The target is a WXG100 family type VII secretion target from Bacillus, and the binder is a 126-residue nanobody. The site lies on two helical stretches of the target, where methionines and other nonpolar side chains sit among polar and charged ones.

Target sequence: MENYELMNHVMDVIAAQNELVICMSEMEKHKTNLTFVKNMLSHSWKGNSLKEAERRLEEIESKLKYRIDEFRKIEGDLENYRKAIESLLNQLTMMGPKY

Starting nanobody: EVQLVESGGGLVQPGGSLRLSCAASGFTLDDDVSIHWVRRAPGKGEELVARIIMQNGYTYYADSVKGRFTISADISKNTAYLQMNSLRVEDTAVYYCARMDMRRDRSRRSRYSVHWGQGTLVTVSS

Modelled complex:
């Protein structure tokens, strides 16, 4: 009974990890699109307001990279937590009818 | 009715190889699922061995199997696989396939359903 509930909890943590991986993948796609737009502007336009727009796009791109790295860290924390639950499952299951 | 049937287990010597299959019915191994292999060794609890997110093809492997095991799927056969190479005695376990519904665009996006197969036994012994 309790081992079944712990395994269901492990699957919930796996679901959260999967969601974070998907989210980071989508954010990487958006960052790539921003890089493309930034490069198009740098090759096409001249003028002070264009250079300011390019600078702001570069700033946003850097902030997005920083946030993706933070999400990767959180995903790693979930990995460590899941492993701790699996270790608890090991401790609880050694008294099964398989002895 | 979602069903998963594992096969391909058996007895193999250390250093050998096996390929496990997880035949799916009642759903398509297409976009909105992830497939997991979980093993239960004698006297131990369950361990996540490998996972594939079908939406983006991203895989996960436990440290204990990295470089030796490969998860894959053949959509045309609606079957997921676990290729197990360089098998060790400590890989002895019942291996379960599990499906998780990853849908997020509906009223159920904050809740996941999980379906388990019945398992297939892998014994690695000299």
């Amino acid at each position: 009974m309790e081992n079944y509930e712990l395994m269901n909890h492990v699957m919930d943590v796996i679901a959260a990890q999967n969601e974070l991986v998907i989210c980071m993948s989508e954010m990487e796609k958006h960052k790539t699109n921003l890089t493309f737009v930034k490069n198009m502007l740098s090759h096409s336009w001249k003028g002070n307001s264009l250079k300011e727009a390019e600078r702001r796009l570069e700033e946003i791109e850097s902030k997005l990279k920083y946030r993706i790295d933070e999400f990767r860290k959180i995903e790693g924390d979930l990995e460590n937590y899941r492993k701790a639950i699996e270790s608890l499952l090991n401790q609880l299951t050694m008294m099964g009818p398989k002895y | 009715e979602v069903q998963l049937v594992e096969s391909g287990g058996g007895l193999v010597q250390p250093g050998g190889s096996l390929r496990l299959s997880c035949a799916a019915s009642g759903f398509t191994l297409d976009d909105d699922v992830s497939i997991h292999w979980v093993r239960r060794a004698p006297g131990k609890g369950e361990e996540l061995v490998a996972r594939i997110i079908m939406q983006n093809g991203y895989t996960y492997y436990a440290d204990s199997v990295k470089g030796r095991f490969t998860i894959s799927a053949d959509i045309s056969k609606n079957t997921a696989y676990l290729q197990m190479n360089s098998l060790r005695v400590e890989d002895t376990a019942v291996y379960y396939c599990a499906r998780m519904d990853m849908r997020r665009d509906r009223s159920r996006r904050s809740r996941y359903s999980v379906h388990w197969g019945q398992g297939t036994l892998v014994t690695v012994s000299s």

All structures and outcomes here were computed by a prediction model rather than measured, so real binding may differ. Numbering is sequential along each chain and follows no antibody scheme. Each step was compared with the reference, meaning the best design up to that point.

## Step 1: Q55H and R104K

Q55H in CDR2, together with R104K in CDR3, was predicted to weaken binding. Binder Q55 had rested against target I22, while R104 only grazed target E19 and I22. The variant could not be placed reliably, and the effect cannot be assigned to either mutation alone.

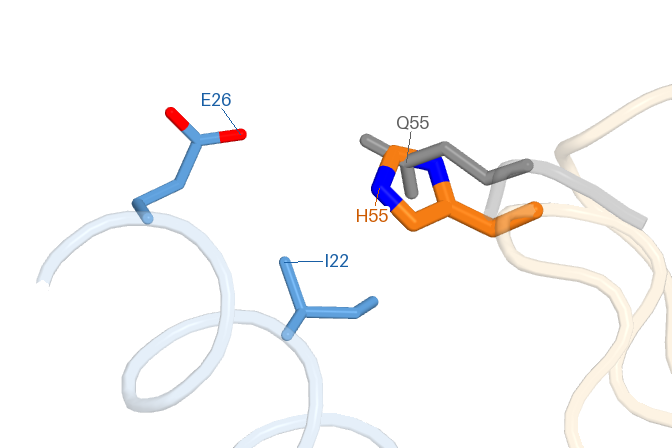
Q55H near target I22 and E26, with the old side chain in gray, the new one in orange and target residues in blue. These views use one predicted model apiece and draw its polar contacts as dashes; the discussion ignores those that don't recur across predictions.

## Step 2: Q55I

On its own, Q55I was predicted to diminish binding sharply. Isoleucine might seem a natural partner for target I22, but no dependable complex emerged. Its branching near the backbone, or its lack of a polar tip, may suit this spot poorly.

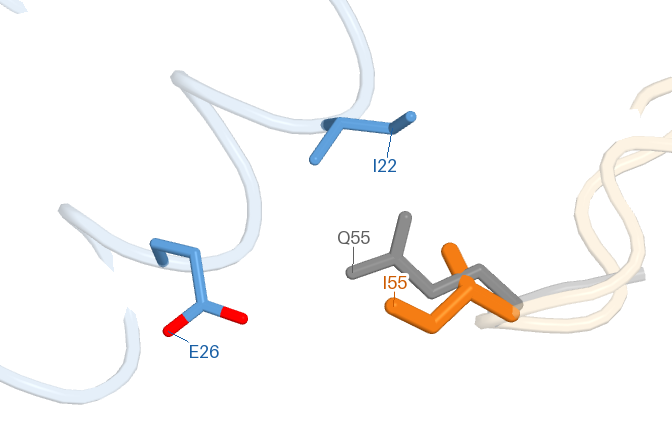
Q55I beside target I22 and E26.

## Step 3: I53V

With I53V in CDR2, the nanobody was predicted to bind more tightly, and this became the reference. Isoleucine had touched target N18, V21 and I22; valine kept N18 and I22. Meanwhile, binder N56 gained a hydrogen bond to the backbone of target V21 and contact with S25, and binder E47 met target E86. Trimming one carbon probably let the loop settle closer to the helix.

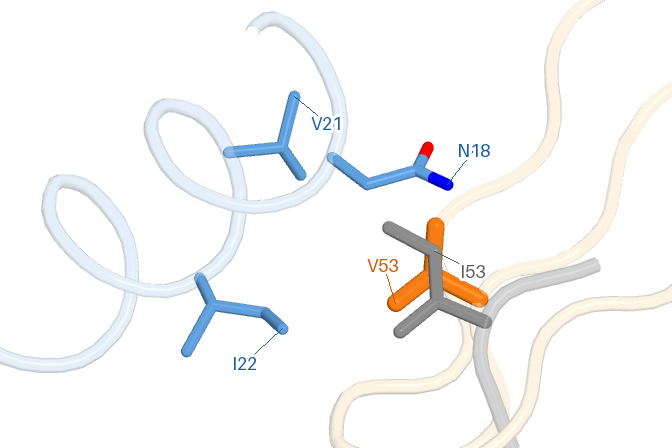
I53V with target N18, V21 and I22.

## Step 4: Y112F

The CDR3 mutation Y112F was predicted to weaken binding greatly. In the reference, the tyrosine lay against target M11, D12 and A15 and hydrogen-bonded to both the side chain and backbone of D12. Phenylalanine lacks the hydroxyl, which suggests a lost polar attachment, although the variant's placement was too uncertain to confirm that.

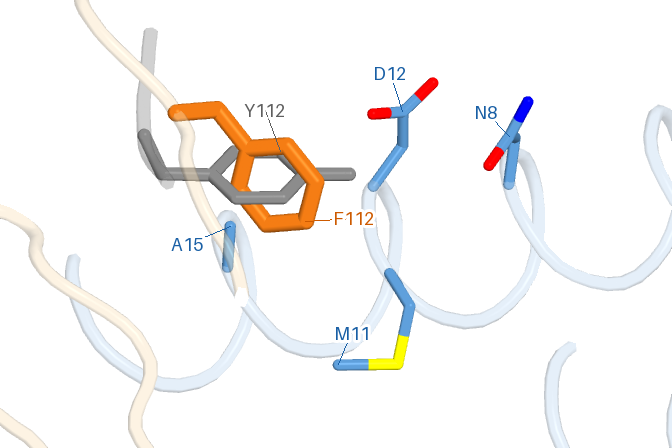
Y112F laid onto the earlier design's pose, near target N8, M11, D12 and A15.

## Step 5: R51L

R51L in CDR2 was predicted to diminish binding severely. The arginine had donated a hydrogen bond to target N18, which the shorter, nonpolar leucine side chain cannot do. No convincing bound arrangement was found.

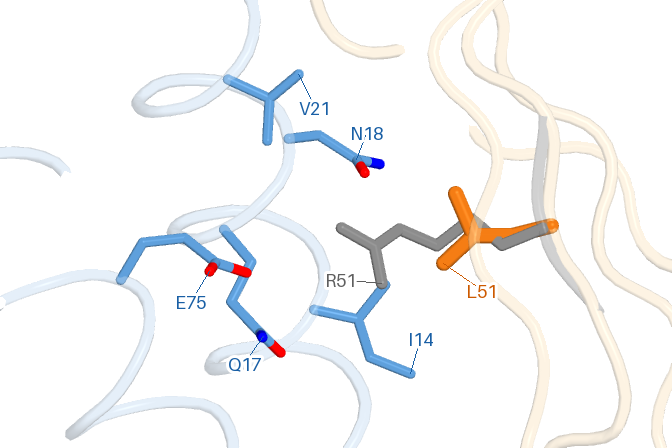
R51L overlaid on the earlier pose, with target I14, Q17, N18, V21 and E75.

## Step 6: Y112G

The Y112G variant was predicted to bind far more weakly. Glycine removed both the ring that lay along the target helix and the hydroxyl available to target D12, and the complex became uncertain. Extra loop flexibility may have added to the cost.

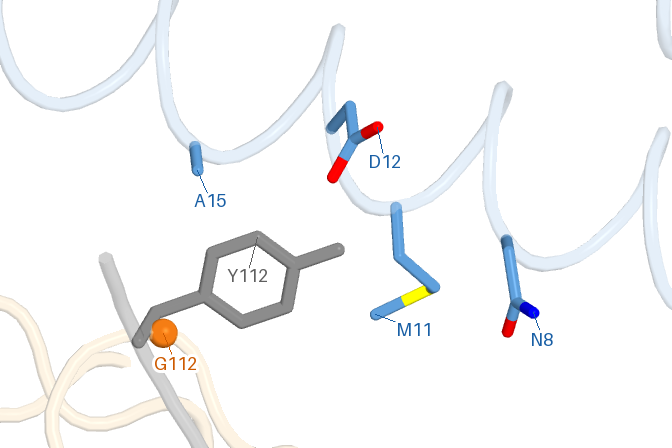
Y112G superposed on the earlier pose, by target N8, M11, D12 and A15.

## Step 7: M102R

M102R in CDR3 was predicted to boost binding and was carried forward with I53V. Methionine had leaned on target A15 and E19, whereas arginine formed a salt bridge with E19 and touched I22. The likely benefit was a positive charge facing the glutamate, on a side chain still long enough to pack.

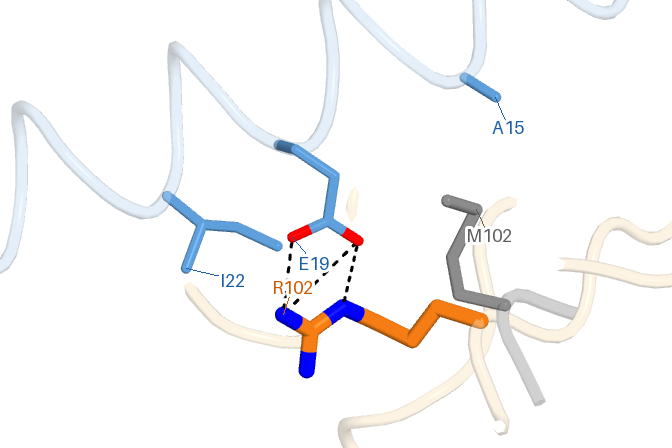
M102R alongside target A15, E19 and I22.

## Step 8: Y58A

Back in CDR2, Y58A was predicted to weaken binding substantially. The tyrosine had covered target V21, and the alanine variant had no trustworthy placement. A methyl group was presumably too small to shield that nonpolar patch.

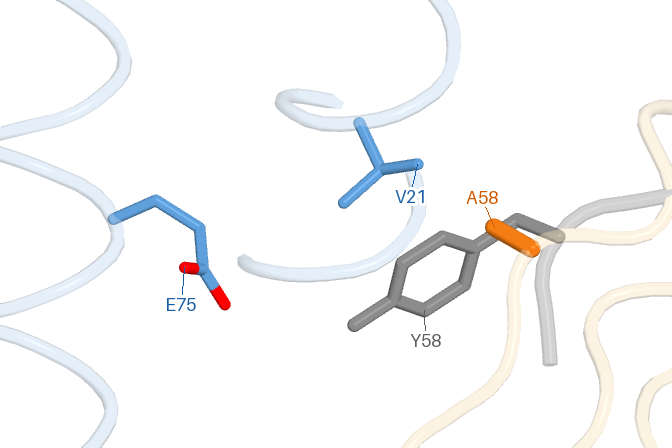
Y58A near target V21 and E75.

## Step 9: Y58R and M100F

Combining Y58R with the CDR3 mutation M100F gave a design predicted to bind much more weakly. Binder Y58 had contacted target V21, and binder M100 had nestled among target M11, I14 and A15. A charge beside the valine or a rigid ring replacing flexible methionine could each be disruptive, but the complex was poorly defined and neither was tested alone.

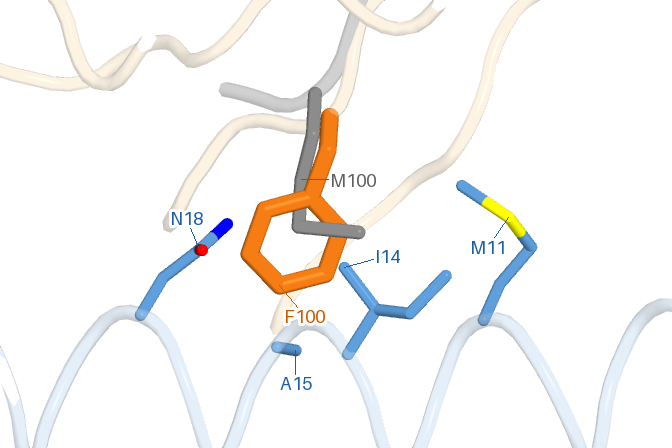
M100F laid onto the earlier pose, among target M11, I14, A15 and N18.

## Step 10: Y58V

Y58V was predicted to diminish binding markedly. Valine is nonpolar, yet it gave no reliable complex. Taken with alanine, this suggests that covering target V21 depended on the reach or flat face of the tyrosine ring.

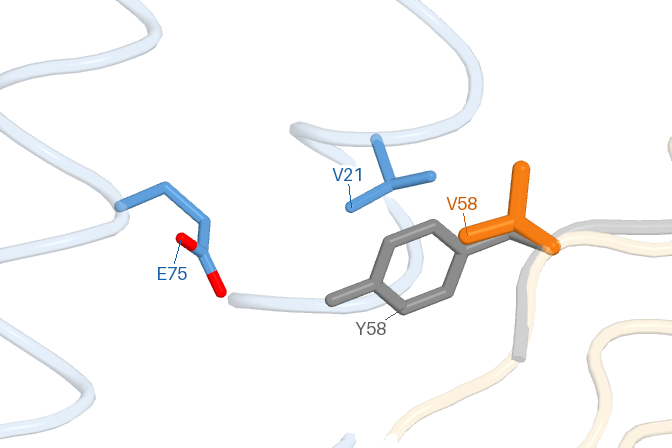
Y58V overlaid on the earlier pose, with target V21 and E75.

## Step 11: S34N and Y112P

Together, S34N in CDR1 and Y112P were predicted to weaken binding drastically. Binder S34 had hydrogen-bonded to target N18, and binder Y112 to target D12; the new contacts could not be established. Asparagine may have crowded N18, or proline may have bent CDR3, but the pair does not separate these possibilities.

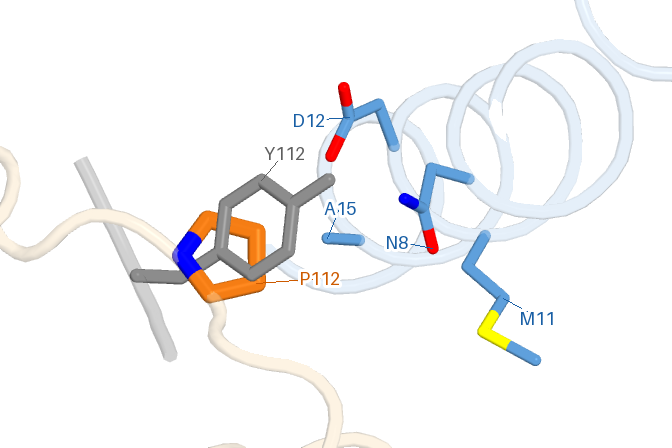
Y112P with target N8, M11, D12 and A15.

## Step 12: Q55Y and D101L

Q55Y, paired with D101L in CDR3, was predicted to strengthen binding, and both joined the reference. By now binder Q55 touched target I22 and hydrogen-bonded to E26. Tyrosine preserved those interactions and also packed against E26, although binder N56 lost its bond to the backbone of target V21. Binder position 101 had no lasting target contact before or after. The broader ring is a plausible explanation, but an indirect contribution from D101L remains possible.

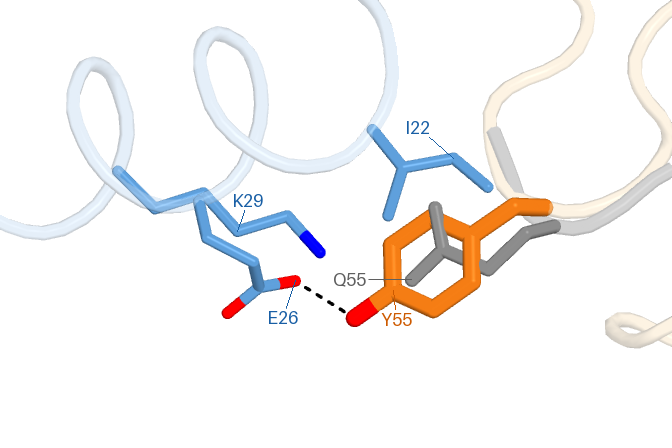
Q55Y beside target I22, E26 and K29.

## Step 13: R51Q and N56Q

A nanobody carrying R51Q and N56Q, both in CDR2, was predicted to bind far more weakly. Binder R51 had bonded to target N18, and binder N56 had touched target S25. The variant had no well-defined position on the target. Glutamine can hydrogen-bond but lacks arginine's reach and charge, which may matter, though N56Q could share the blame.

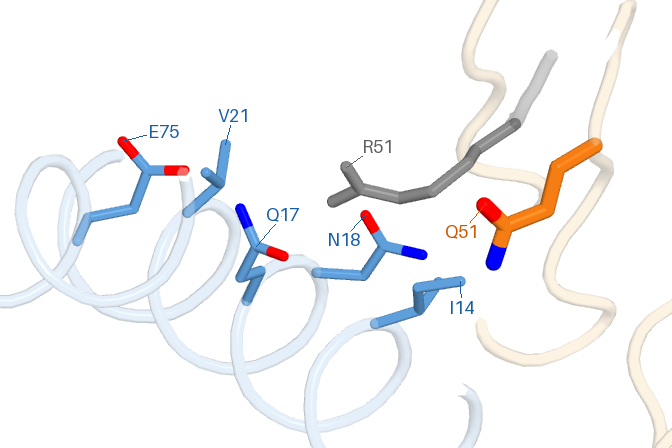
R51Q near target I14, Q17, N18, V21 and E75.

## Step 14: Y112N

Y112N was predicted to leave binding about unchanged, so the reference kept its tyrosine. Asparagine gave up the contacts with target D12 and A15. However, binder R103 formed a salt bridge with target D12 and a backbone hydrogen bond to target E19, while binder S110 also bonded to D12. The loop apparently compensated by using other residues. Phenylalanine and glycine had been tried in an earlier reference, so the surrounding sequence may also have mattered.

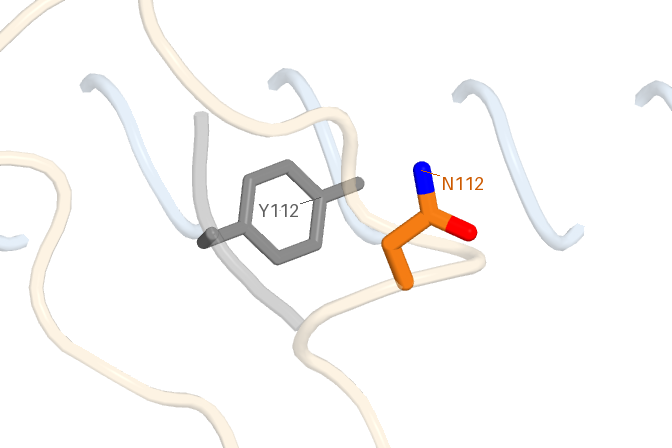
Y112N with the old binder laid onto the new pose and no target residue close enough to draw.

## Step 15: V53N

V53N was predicted to diminish binding steeply. Valine had fitted against target N18 and I22, and its replacement left the docking uncertain. An amide there would probably shed water without finding enough hydrogen-bond partners beside the isoleucine.

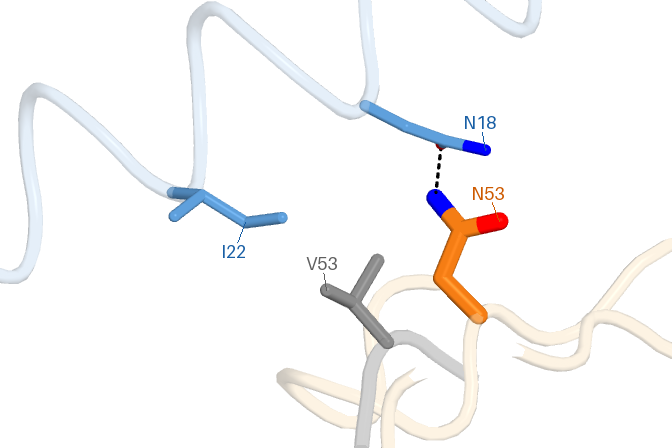
V53N next to target N18 and I22.

## Step 16: M54I

With M54I in CDR2, the design was predicted to bind more weakly. Neither side chain touched the target consistently, so the effect seems indirect. Binder H36, V38 and E46 lost interactions with target N18, M7 and L89, respectively, while binder N56 regained its bond to the target V21 backbone and binder Y112 reached target M11. These mixed shifts do not clearly explain the outcome.

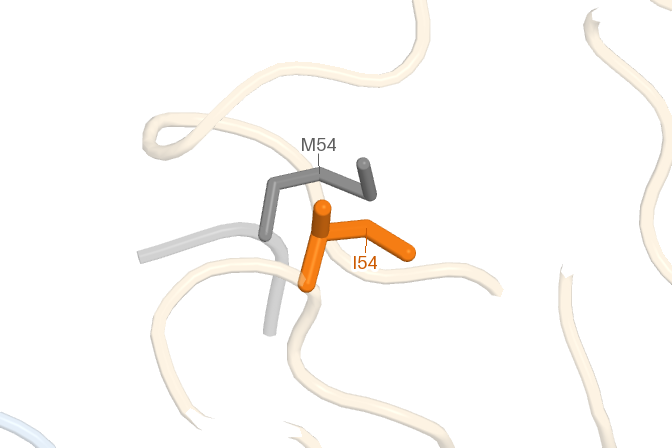
M54I, with no target residue near enough to be shown.

## Step 17: R51S

R51S was predicted to weaken binding by a wide margin. No credible complex was obtained, and serine was probably too short to take over the hydrogen bond to target N18. Polarity alone did not appear to substitute for arginine.

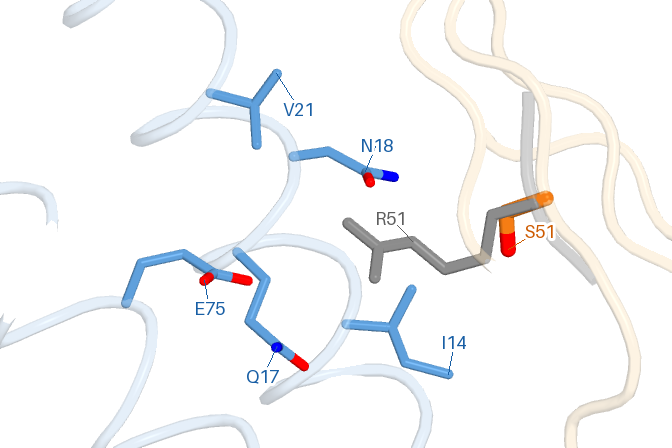
R51S superposed on the earlier pose, with target I14, Q17, N18, V21 and E75.

## Step 18: M100T and Y112S

The pair M100T and Y112S was predicted to diminish binding greatly. Where methionine had packed against target M11, I14 and A15, threonine only brushed M11, A15 and N18, and serine lost the tyrosine's hold on target D12 and A15. Binder H36 gained contact with target M11 but lost its bond to N18. Binder N56 left target S25, the salt bridge from binder D63 to target K83 broke, and binder R51 approached the similarly charged target R82. Shrinking both side chains seems to have unsettled the wider interface.

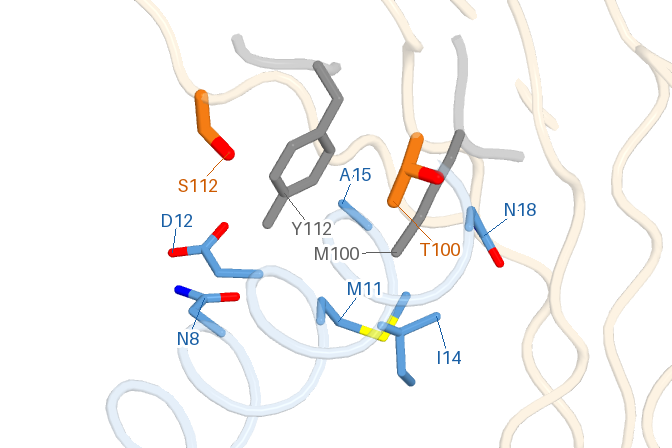
M100T and Y112S with target N8, M11, D12, I14, A15 and N18.

## The resulting design and what the target favors

The best design was the reference from step 12, carrying I53V, Q55Y, D101L and M102R. It was predicted to bind far more tightly than the start, with moderate confidence in the modelled interface.

Final nanobody: EVQLVESGGGLVQPGGSLRLSCAASGFTLDDDVSIHWVRRAPGKGEELVARIVMYNGYTYYADSVKGRFTISADISKNTAYLQMNSLRVEDTAVYYCARMLRRRDRSRRSRYSVHWGQGTLVTVSS

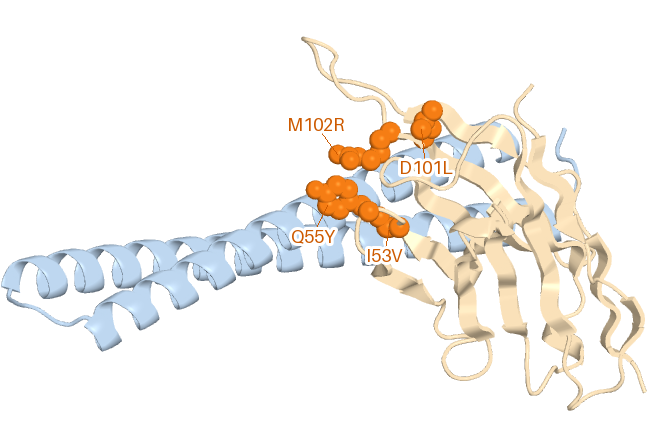
The whole final complex, with the target in pale blue, the binder in pale orange and side chains that differ from the start as orange spheres.

The predictions favored a binder that surrounds target N18 with hydrogen-bond partners, here S34, H36 and R51, and covers the nearby nonpolar surface with well-sized side chains. That meant a small hydrophobe at binder position 53 against target I22, tyrosine at 58 over target V21, and methionine at 100 against target M11, I14 and A15, although position 100 was only changed in pairs.

They also favored partners for the target's acidic residues: binder R102 for E19, binder Y55 for E26 (tested only alongside D101L), and binder Y112, or other CDR3 donors, for D12. Unmutated binder residues completed the modelled interface, with V38, E46, V114 and W116 around target M7 and M11, and G45, L48, Y60 and D63 along the target helix from E79 to N90.

The predictions argued against replacing binder R51, shrinking Y58, putting asparagine at 53 or isoleucine at 54 or 55, and removing the Y112 hydroxyl without another way to engage target D12.